# Designing an antibody Fv against elongation factor P

The target was elongation factor P from Alphaproteobacteria.

Target sequence: MPQAGRLDTLPIGTYQCTLPGDASGPAWHRVPDADFTILNASSYEAKGSSGVYLLRGDLVTFTRGPLKGTTLERTGRIMLRERADDGTLGEMRCVRAGQAD

Starting Fv, with VH and VL each numbered sequentially: VH: EVQLVESGGGLVQPGGSLRLSCAASGFFFVTSGMNWVRQAPGKGLEWVANIKPLDGKKYYVDSVRGRFTISRDNAKNSLYLQMNSLRAEDTAVYYCAREYMSSDPDSKGILAYWGQGTLVTVSS VL: DIQMTQSPSTLSASVGDRVTITCRASQSISSTLAWYQQKPRKAPKLLIYKASSLASGVPSRFSGSGSGTEFTLTISSLQPDDFATYYCQQGYSNPPTFGGGTKVEIK

Backbone model:
């Protein structure tokens, strides 16, 4: 489906989010409250509800649904990172999980 | 857009209790440092408490330590302040505030987003 | 805790005036300082972060300077919308702490 400008889509699947651990604990901390599943070219599901996302360039914006107003930056084909308030990258990463089942 | 909506304020007698809530949306709550700041009528801003996102550590101003408890529910995107043993000097508008997120260490601890506040009045 | 001392506590000025407000920290806080504007019955609004960086949507007549223990907020040409109370706040060390405020009133 043609899109104005540099619109794109994310690979379908579940994205699992983690934060770096500290020296006294695990190397990574799972953040399941930030997890989401890309359902198709424009929709996602999180926290049992669906919504709409937009990928323009490398900027993922959640425009409707439970994650409305949040953003992530695509830093790899299946890797997204939280954006900080100054436009730099935050520490949370969300990675498309492999198909375990 | 970031939204912070406080609730739970009201009139209470000295020695009483109240629980404040702050509903958050428009950002990843789980990764955000969250704060309560209060302002007595006609007075300046006073930081009350915060809770850090990674280690969940809680900090309090000395005047409320042992009486107030900050907590968060990341599944509900909600911040709480349980206020016990209330005193007249706790009378204030209580604001929920989100810390600015940046990798720059000089941006640390700054309160970029504020709710509109909820009034707590402690009076006989 | 880091104490923030703000001066003056009240300042009278006219539209068009250059206004300077100062904030002193009890120990070095590098440049980890914010300035807030607050109007009556409203929440504070972030003006300046990192001592000198303007927050989004803040007019360029606002500027901040300083590092270490001494900081200033300057309004180059005071406008009617600028009559408010201003607070500094350090973010260097937890817990964050605020200055006592500066009320800018119309002369």
């Amino acid at each position: 489906m043609p899109q104005a400008g540099r619109l794109d889509t994310l690979p379908i699947g579940t994205y699992q989010c983690t934060l770096p651990g500290d020296a006294s604990g695990p190397a990574w901390h799972r953040v399941p409250d930030a997890d989401f599943t890309i359902l198709n070219a424009s929709s996602y599901e999180a926290k049992g509800s669906s919504g709409v996302y937009l990928l323009r360039g490398d900027l993922v914006t959640f425009t409707r649904g439970p994650l409305k107003g949040t953003t992530l930056e695509r830093t790899g084909r299946i890797m997204l990172r939280e954006r900080a308030d100054d436009g730099t990258l935050g520490e949370m990463r969300c990675v498309r999980a492999g198909q375990a089942d | 857009e970031v939204q912070l909506v406080e609730s739970g304020g009201g009139l209470v007698q000295p020695g009483g209790s109240l629980r404040l809530s702050c509903a958050a949306s428009g950002f990843f709550f789980v990764t955000s440092g969250m704060n309560w700041v209060r302002q007595a009528p006609g007075k300046g801003l006073e930081w009350v408490a915060n809770i850090k996102p990674l280690d969940g550590k809680k900090y309090y101003v000395d005047s409320v330590r042992g009486r107030f408890t900050i907590s968060r529910d990341n599944a509900k995107n909600s911040l709480y302040l349980q206020m016990n043993s209330l005193r007249a000097e706790d009378t204030a508008v209580y604001y929920c505030a989100r810390e600015y997120m940046s990798s720059d260490p000089d941006s640390k601890g700054i309160l970029a987003y504020w709710g509109q506040g909820t009034l707590v009045t402690v009076s006989s | 805790d880091i104490q923030m001392t703000q001066s003056p506590s009240t300042l009278s000025a006219s539209v068009g005036d250059r206004v300077t407000i100062t904030c002193r920290a009890s120990q070095s806080i590098s440049s980890t300082l914010a300035w807030y504007q607050q109007k009556p019955r409203k929440a504070p609004k972030l003006l300046i972060y990192k001592a000198s960086s303007l927050a989004s949507g803040v007019p360029s007549r606002f500027s901040g300077s300083g590092s270490g223990t001494e900081f200033t907020l300057t309004i180059s040409s005071l406008q009617p919308d600028d009559f408010a109370t201003y607070y500094c706040q350090q973010g260097y060390s937890n817990p964050p702490t605020f200055g006592g405020g500066t009320k800018v009133e119309i002369k």

All structures and binding effects described here came from prediction, and none was measured.

## CDR-H3 and the target's D85–D86 loop

With VH Y100F, the binder was predicted to hold the target more firmly. The phenylalanine packed against target D85 and D86 as the tyrosine had, and VL Y49 now also rested against D86. Losing the hydroxyl may have let the ring settle better against this loop. This candidate became the parent.

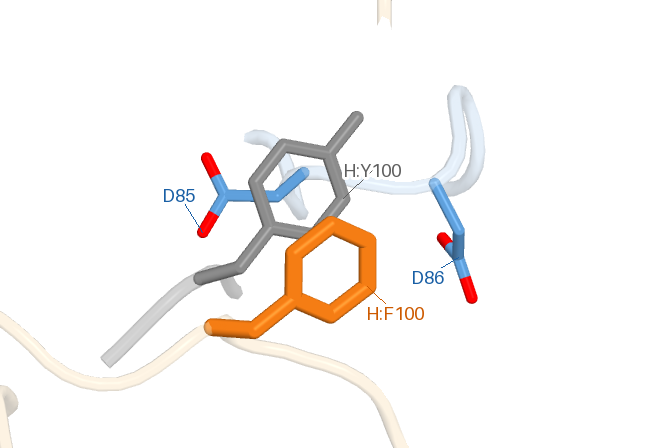
VH Y100F beside target D85 and D86, with the old side chain in gray, the new one in orange and target residues in blue. The close-ups each come from a single predicted structure, whose polar contacts are dashed; a bond that most other predictions lack is treated as absent in the text.

The modeled complex suggested that VH K108R left binding about where it was in the parent. Neither side chain made a steady contact with the target, and the swap preserved the positive charge. Elsewhere, VH T31 lost its packing on target L19 at no evident cost. The parent was kept.

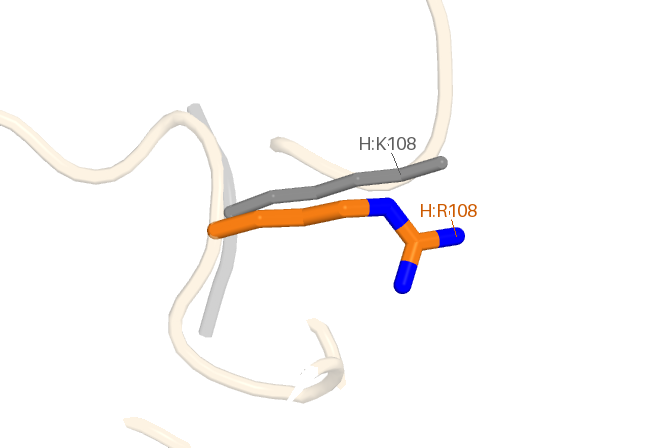
VH K108R, with no target residue near enough to be drawn.

## The hydrophobic contacts and the ring at VH 100

The predicted interaction with the target suffered greatly in the candidate combining VH F28L, V30D and L54D. In the parent, VH F28 lay against target A34, T70, L72, E82 and M92, VH V30 against target V31 and D33, and VH L54 against target L19. The candidate could not be placed reliably on the target. Shrinking the ring and putting carboxylates against largely nonpolar surfaces could both have hurt, but their effects could not be separated. The swaps were dropped.

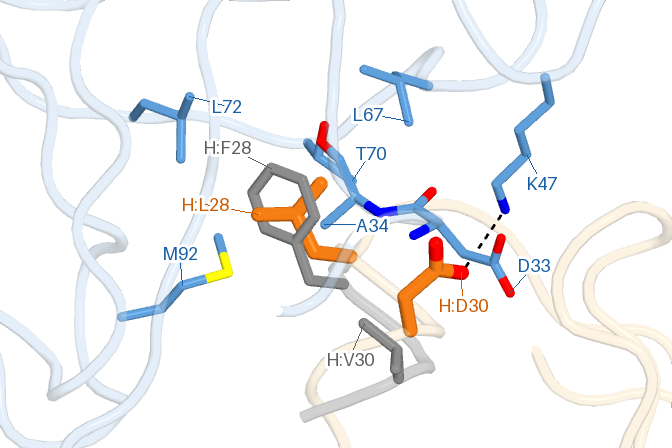
VH F28L and V30D, shown with target residues including D33, A34, T70, L72 and M92.

With VH F100W, the binder was expected to hold the target less firmly. Tryptophan still packed on target D85 and D86, but VL Y49 lost its contact with D86. The larger ring may have fitted less well, so phenylalanine stayed.

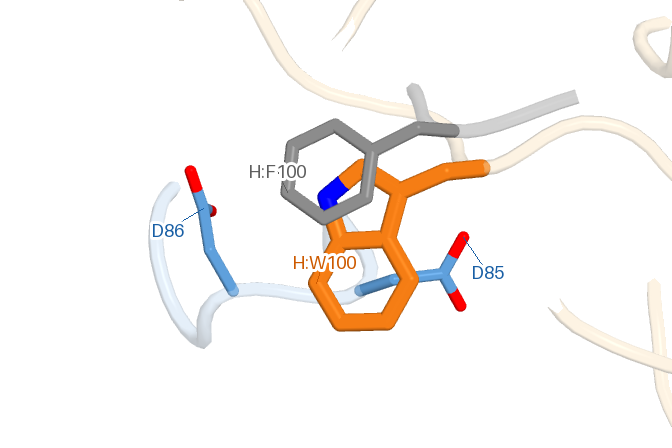
VH F100W beside target D85 and D86.

Modeling suggested that VH F28E greatly loosened binding relative to the parent. Glutamate kept the contacts with target A34 and M92 but gave up T70, L72 and E82, and VH T31 slipped off target L19. This single swap showed how much the prediction depended on position 28. A charged side chain probably covered the nonpolar patch poorly and may have been repelled by target E82. It was discarded.

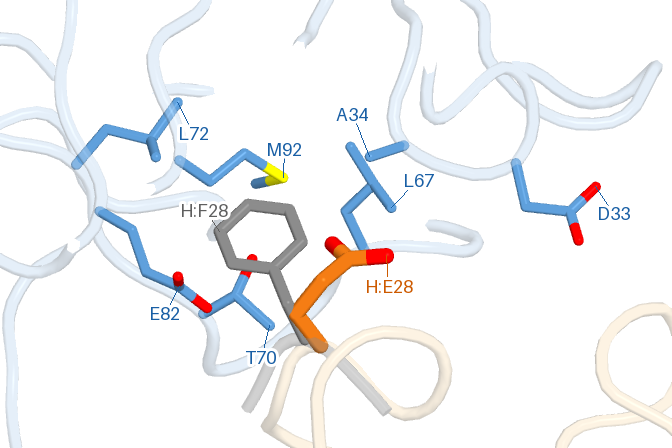
VH F28E among target residues including A34, T70, L72, E82 and M92.

The computed interaction also suffered badly with VH F100R. Arginine formed a salt bridge with target D86, but the ring's packing on D85 and D86 disappeared. So did the hydrogen bond from VH S102 and the packing from VL Y49, both to D86. Even beside an acidic loop, a charge pair apparently could not replace a well-seated ring and its neighboring contacts. The parent remained.

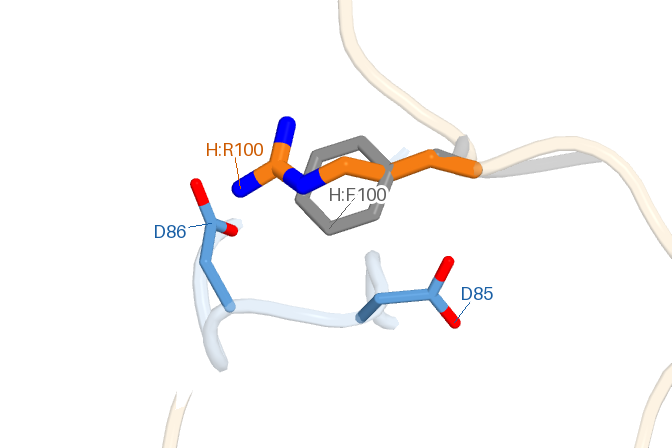
VH F100R beside target D85 and D86.

## CDR-H3 along target residues 81–91

With VH M101Y, VH S103R and VL P96K, the binder was predicted to hold the target about as firmly as the parent did. VH Y101 preserved methionine's packing on target E82 and A84 and its backbone hydrogen bonds with D85. It added packing on target R83 and G90 and hydrogen bonds to E82 and the E91 backbone.

VH R103, unlike the serine, reached the target, packing on E91 and hydrogen bonding to the L89 backbone, though it approached the like-charged R81. VL 96 made no steady contact either way, while VH G26 gained a backbone hydrogen bond with target K68. Repulsion or the cost of burying polar groups may have offset these additions. None of the swaps was carried forward.

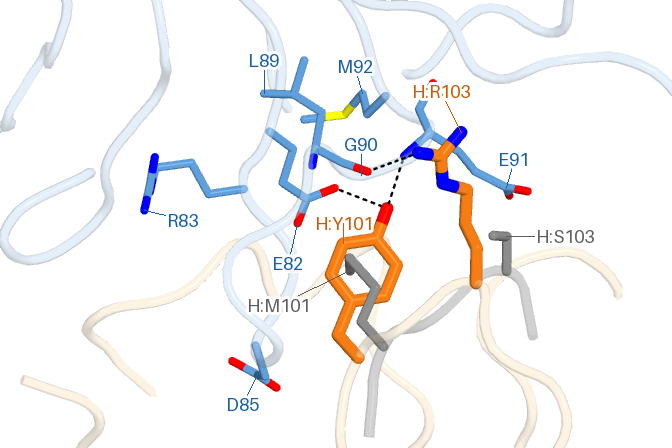
VH M101Y and S103R, shown with target residues including E82, R83, D85, L89, G90 and E91.

The model suggested that VH F27M, F100L and S103N together loosened binding substantially. VH 27 only grazed target T70 before and after, and VH N103 gained a hydrogen bond to the target L89 backbone. VH L100 packed on target D85 but no longer on D86. Losing the ring was a plausible cause, although this candidate did not isolate it. The parent was retained.

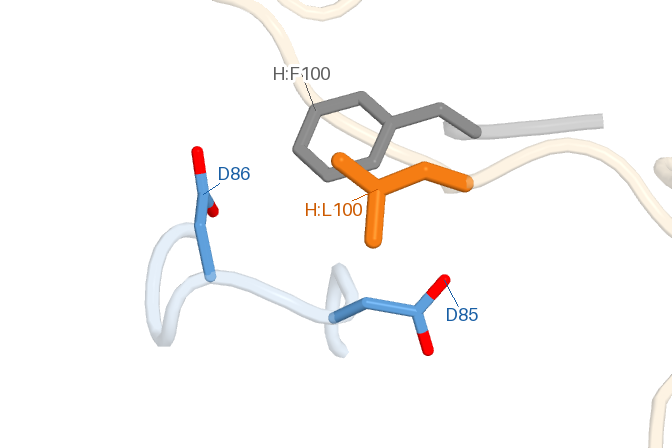
VH F100L beside target D85 and D86.

The predicted interaction was essentially unaffected by VH K58T, M101Y and S103R together. VH 58 had no steady target contact as lysine or threonine. VH Y101 and R103 largely repeated their earlier contacts, including R103's approach to target R81, but Y101 lacked the hydrogen bond to target E82. Again, a broader footprint brought no computed gain, and the parent stood.

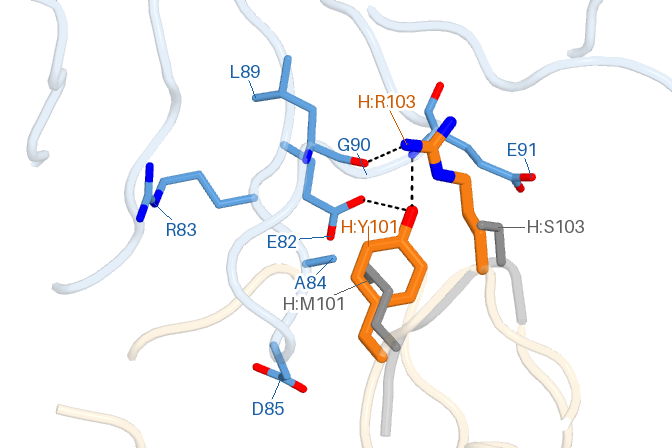
VH M101Y and S103R, shown with target residues including E82, A84, D85, L89, G90 and E91.

## CDR-H1 and CDR-H3 across the interface

With VH G26Y, T31Q and F100L, the binder was predicted to hold the target far less firmly, and no dependable binding position emerged. In the parent, VH G26 skimmed target K68, G69 and T70, while VH T31 packed on target L19 and M92 and hydrogen bonded to E82. Larger side chains might have crowded these sites just as VH 100 lost its ring against target D85 and D86. No single swap could be blamed, and all were dropped.

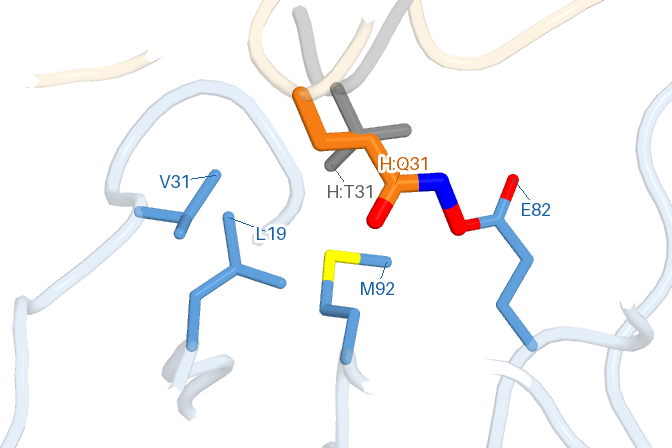
VH T31Q, shown with target L19, V31, E82 and M92.

The prediction for VH G26L, F28S and S103D was likewise much looser binding, with no trustworthy arrangement of the complex. Serine removed the VH F28 ring from the patch around target L72 and M92, and leucine added bulk where glycine had brushed target K68–T70. Aspartate put a charge at VH 103, which had lacked steady contacts. The earlier VH F28E result made the missing ring a likely contributor. The parent was unchanged.

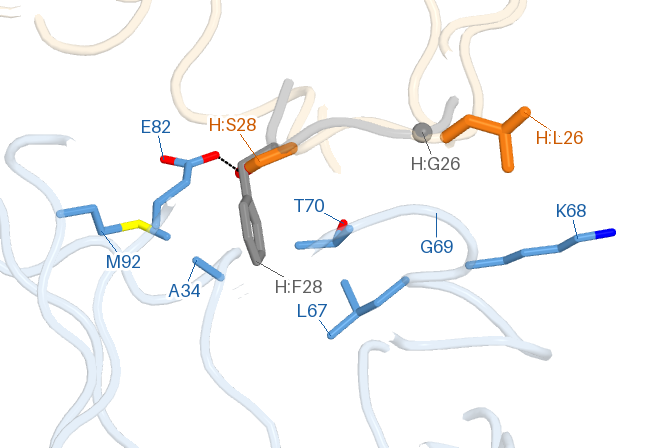
VH F28S and G26L, shown with target residues including A34, K68, G69, T70 and M92.

The modeled interaction was about the same with VH A112N. Asparagine formed a hydrogen bond to target D85, where alanine had made no steady contact. That aspartate already had partners in VH R98 and M101, and the new bond may merely have replaced one to water. The swap was not kept.

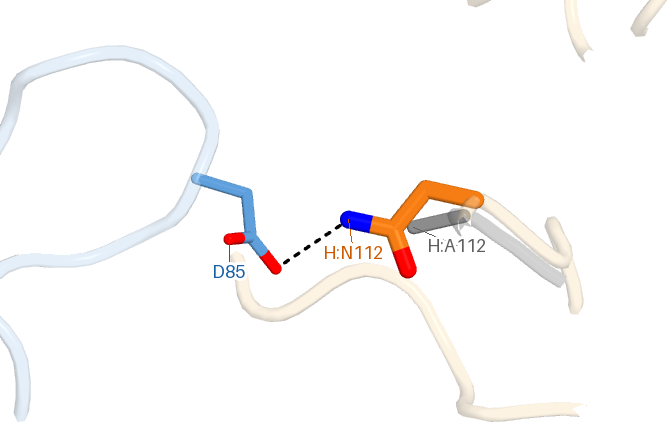
VH A112N beside target D85.

With VH F100V, the binder was expected to hold the target much less firmly. Valine only brushed target D85, and neither it nor VL Y49 packed on D86. The short, branched side chain apparently could not fill the ring's place, so hydrophobicity alone seemed insufficient. Phenylalanine was retained.

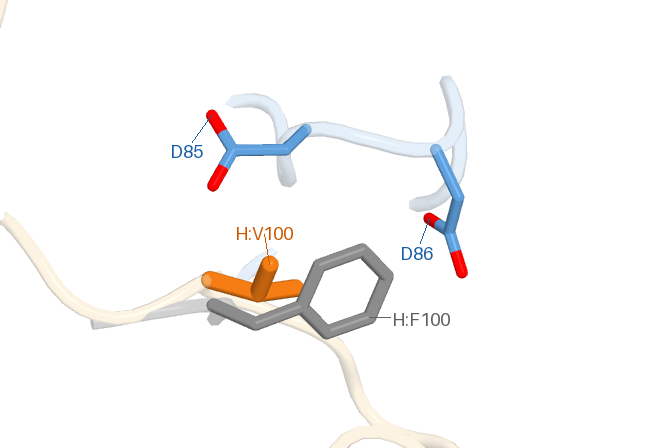
VH F100V beside target D85 and D86.

The modeled complex suggested that VH S32H, VH S103R and VL I29V together tightened binding relative to the parent. Neither serine had made steady contact. VH H32 now lightly touched target E82, and VH R103 packed on target E91 while lying near R81. VL 29 had no steady contact before or after. These modest changes did not clearly explain the gain, and VH S103R had also appeared in candidates that brought none. The credit belonged to the combination, which became the parent.

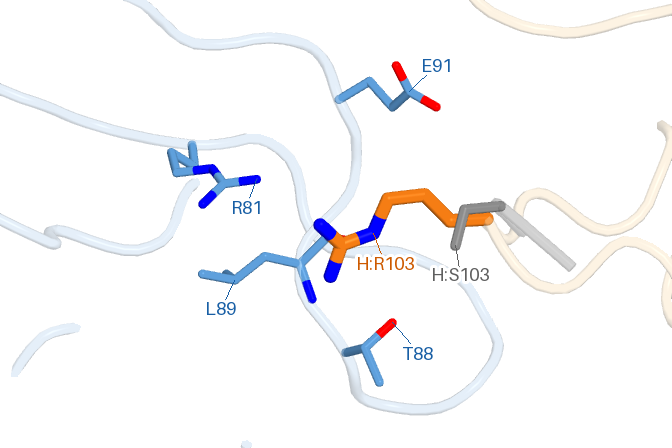
VH S103R, shown with target R81, T88, L89 and E91.

The predicted interaction suffered with VH F27T. Both side chains barely reached target T70, so the contacts did not explain the loss. The ring may have supported the shape of CDR-H1. The swap was discarded.

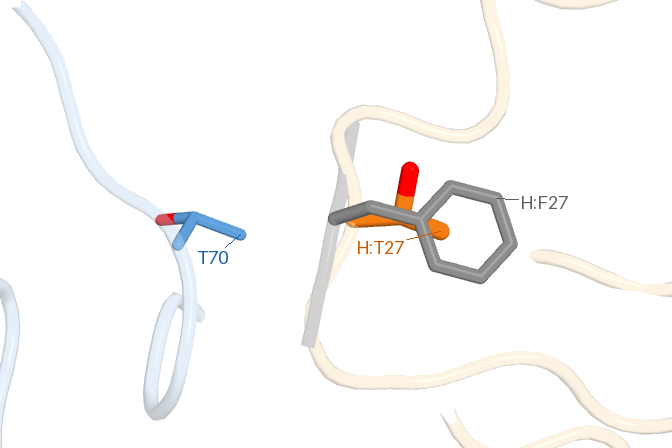
VH F27T beside target T70.

## The interface as a whole

The best design carried VH S32H, Y100F and S103R with VL I29V. It was predicted to bind far better than the starting Fv, with a confidently modeled interface.

Final sequence: VH: EVQLVESGGGLVQPGGSLRLSCAASGFFFVTHGMNWVRQAPGKGLEWVANIKPLDGKKYYVDSVRGRFTISRDNAKNSLYLQMNSLRAEDTAVYYCAREFMSRDPDSKGILAYWGQGTLVTVSS VL: DIQMTQSPSTLSASVGDRVTITCRASQSVSSTLAWYQQKPRKAPKLLIYKASSLASGVPSRFSGSGSGTEFTLTISSLQPDDFATYYCQQGYSNPPTFGGGTKVEIK

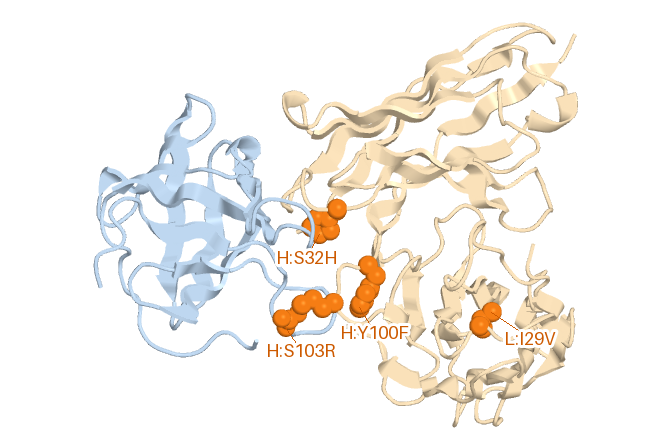
The final complex, with the target in pale blue, the binder in pale orange and side chains that differ from the start as orange spheres.

The predictions favored two aromatic anchors: VH F28 on the patch around target A34, T70, L72 and M92, and VH F100 against target D85 and D86. At VH 100, phenylalanine outperformed tyrosine, tryptophan, arginine and valine.

Around these anchors, the favored design paired target D85 with the positive charge of VH R98 and the backbone of VH M101. Target D86 took a hydrogen bond from VH S102 and packing from VL Y49. VH T31 supplied a small polar partner for target E82, while nonpolar VH V30 and L54 covered target V31 and L19. These supporting residues were not tested individually, and VH H32, VH R103 and VL V29 were favored only as a set.

The predictions argued against putting an acid at VH 28, trading the VH 100 ring for a charge or a smaller side chain, and replacing VH F27 with threonine. Preserving the fit of the anchors was favored over simply adding hydrogen bonds or salt bridges.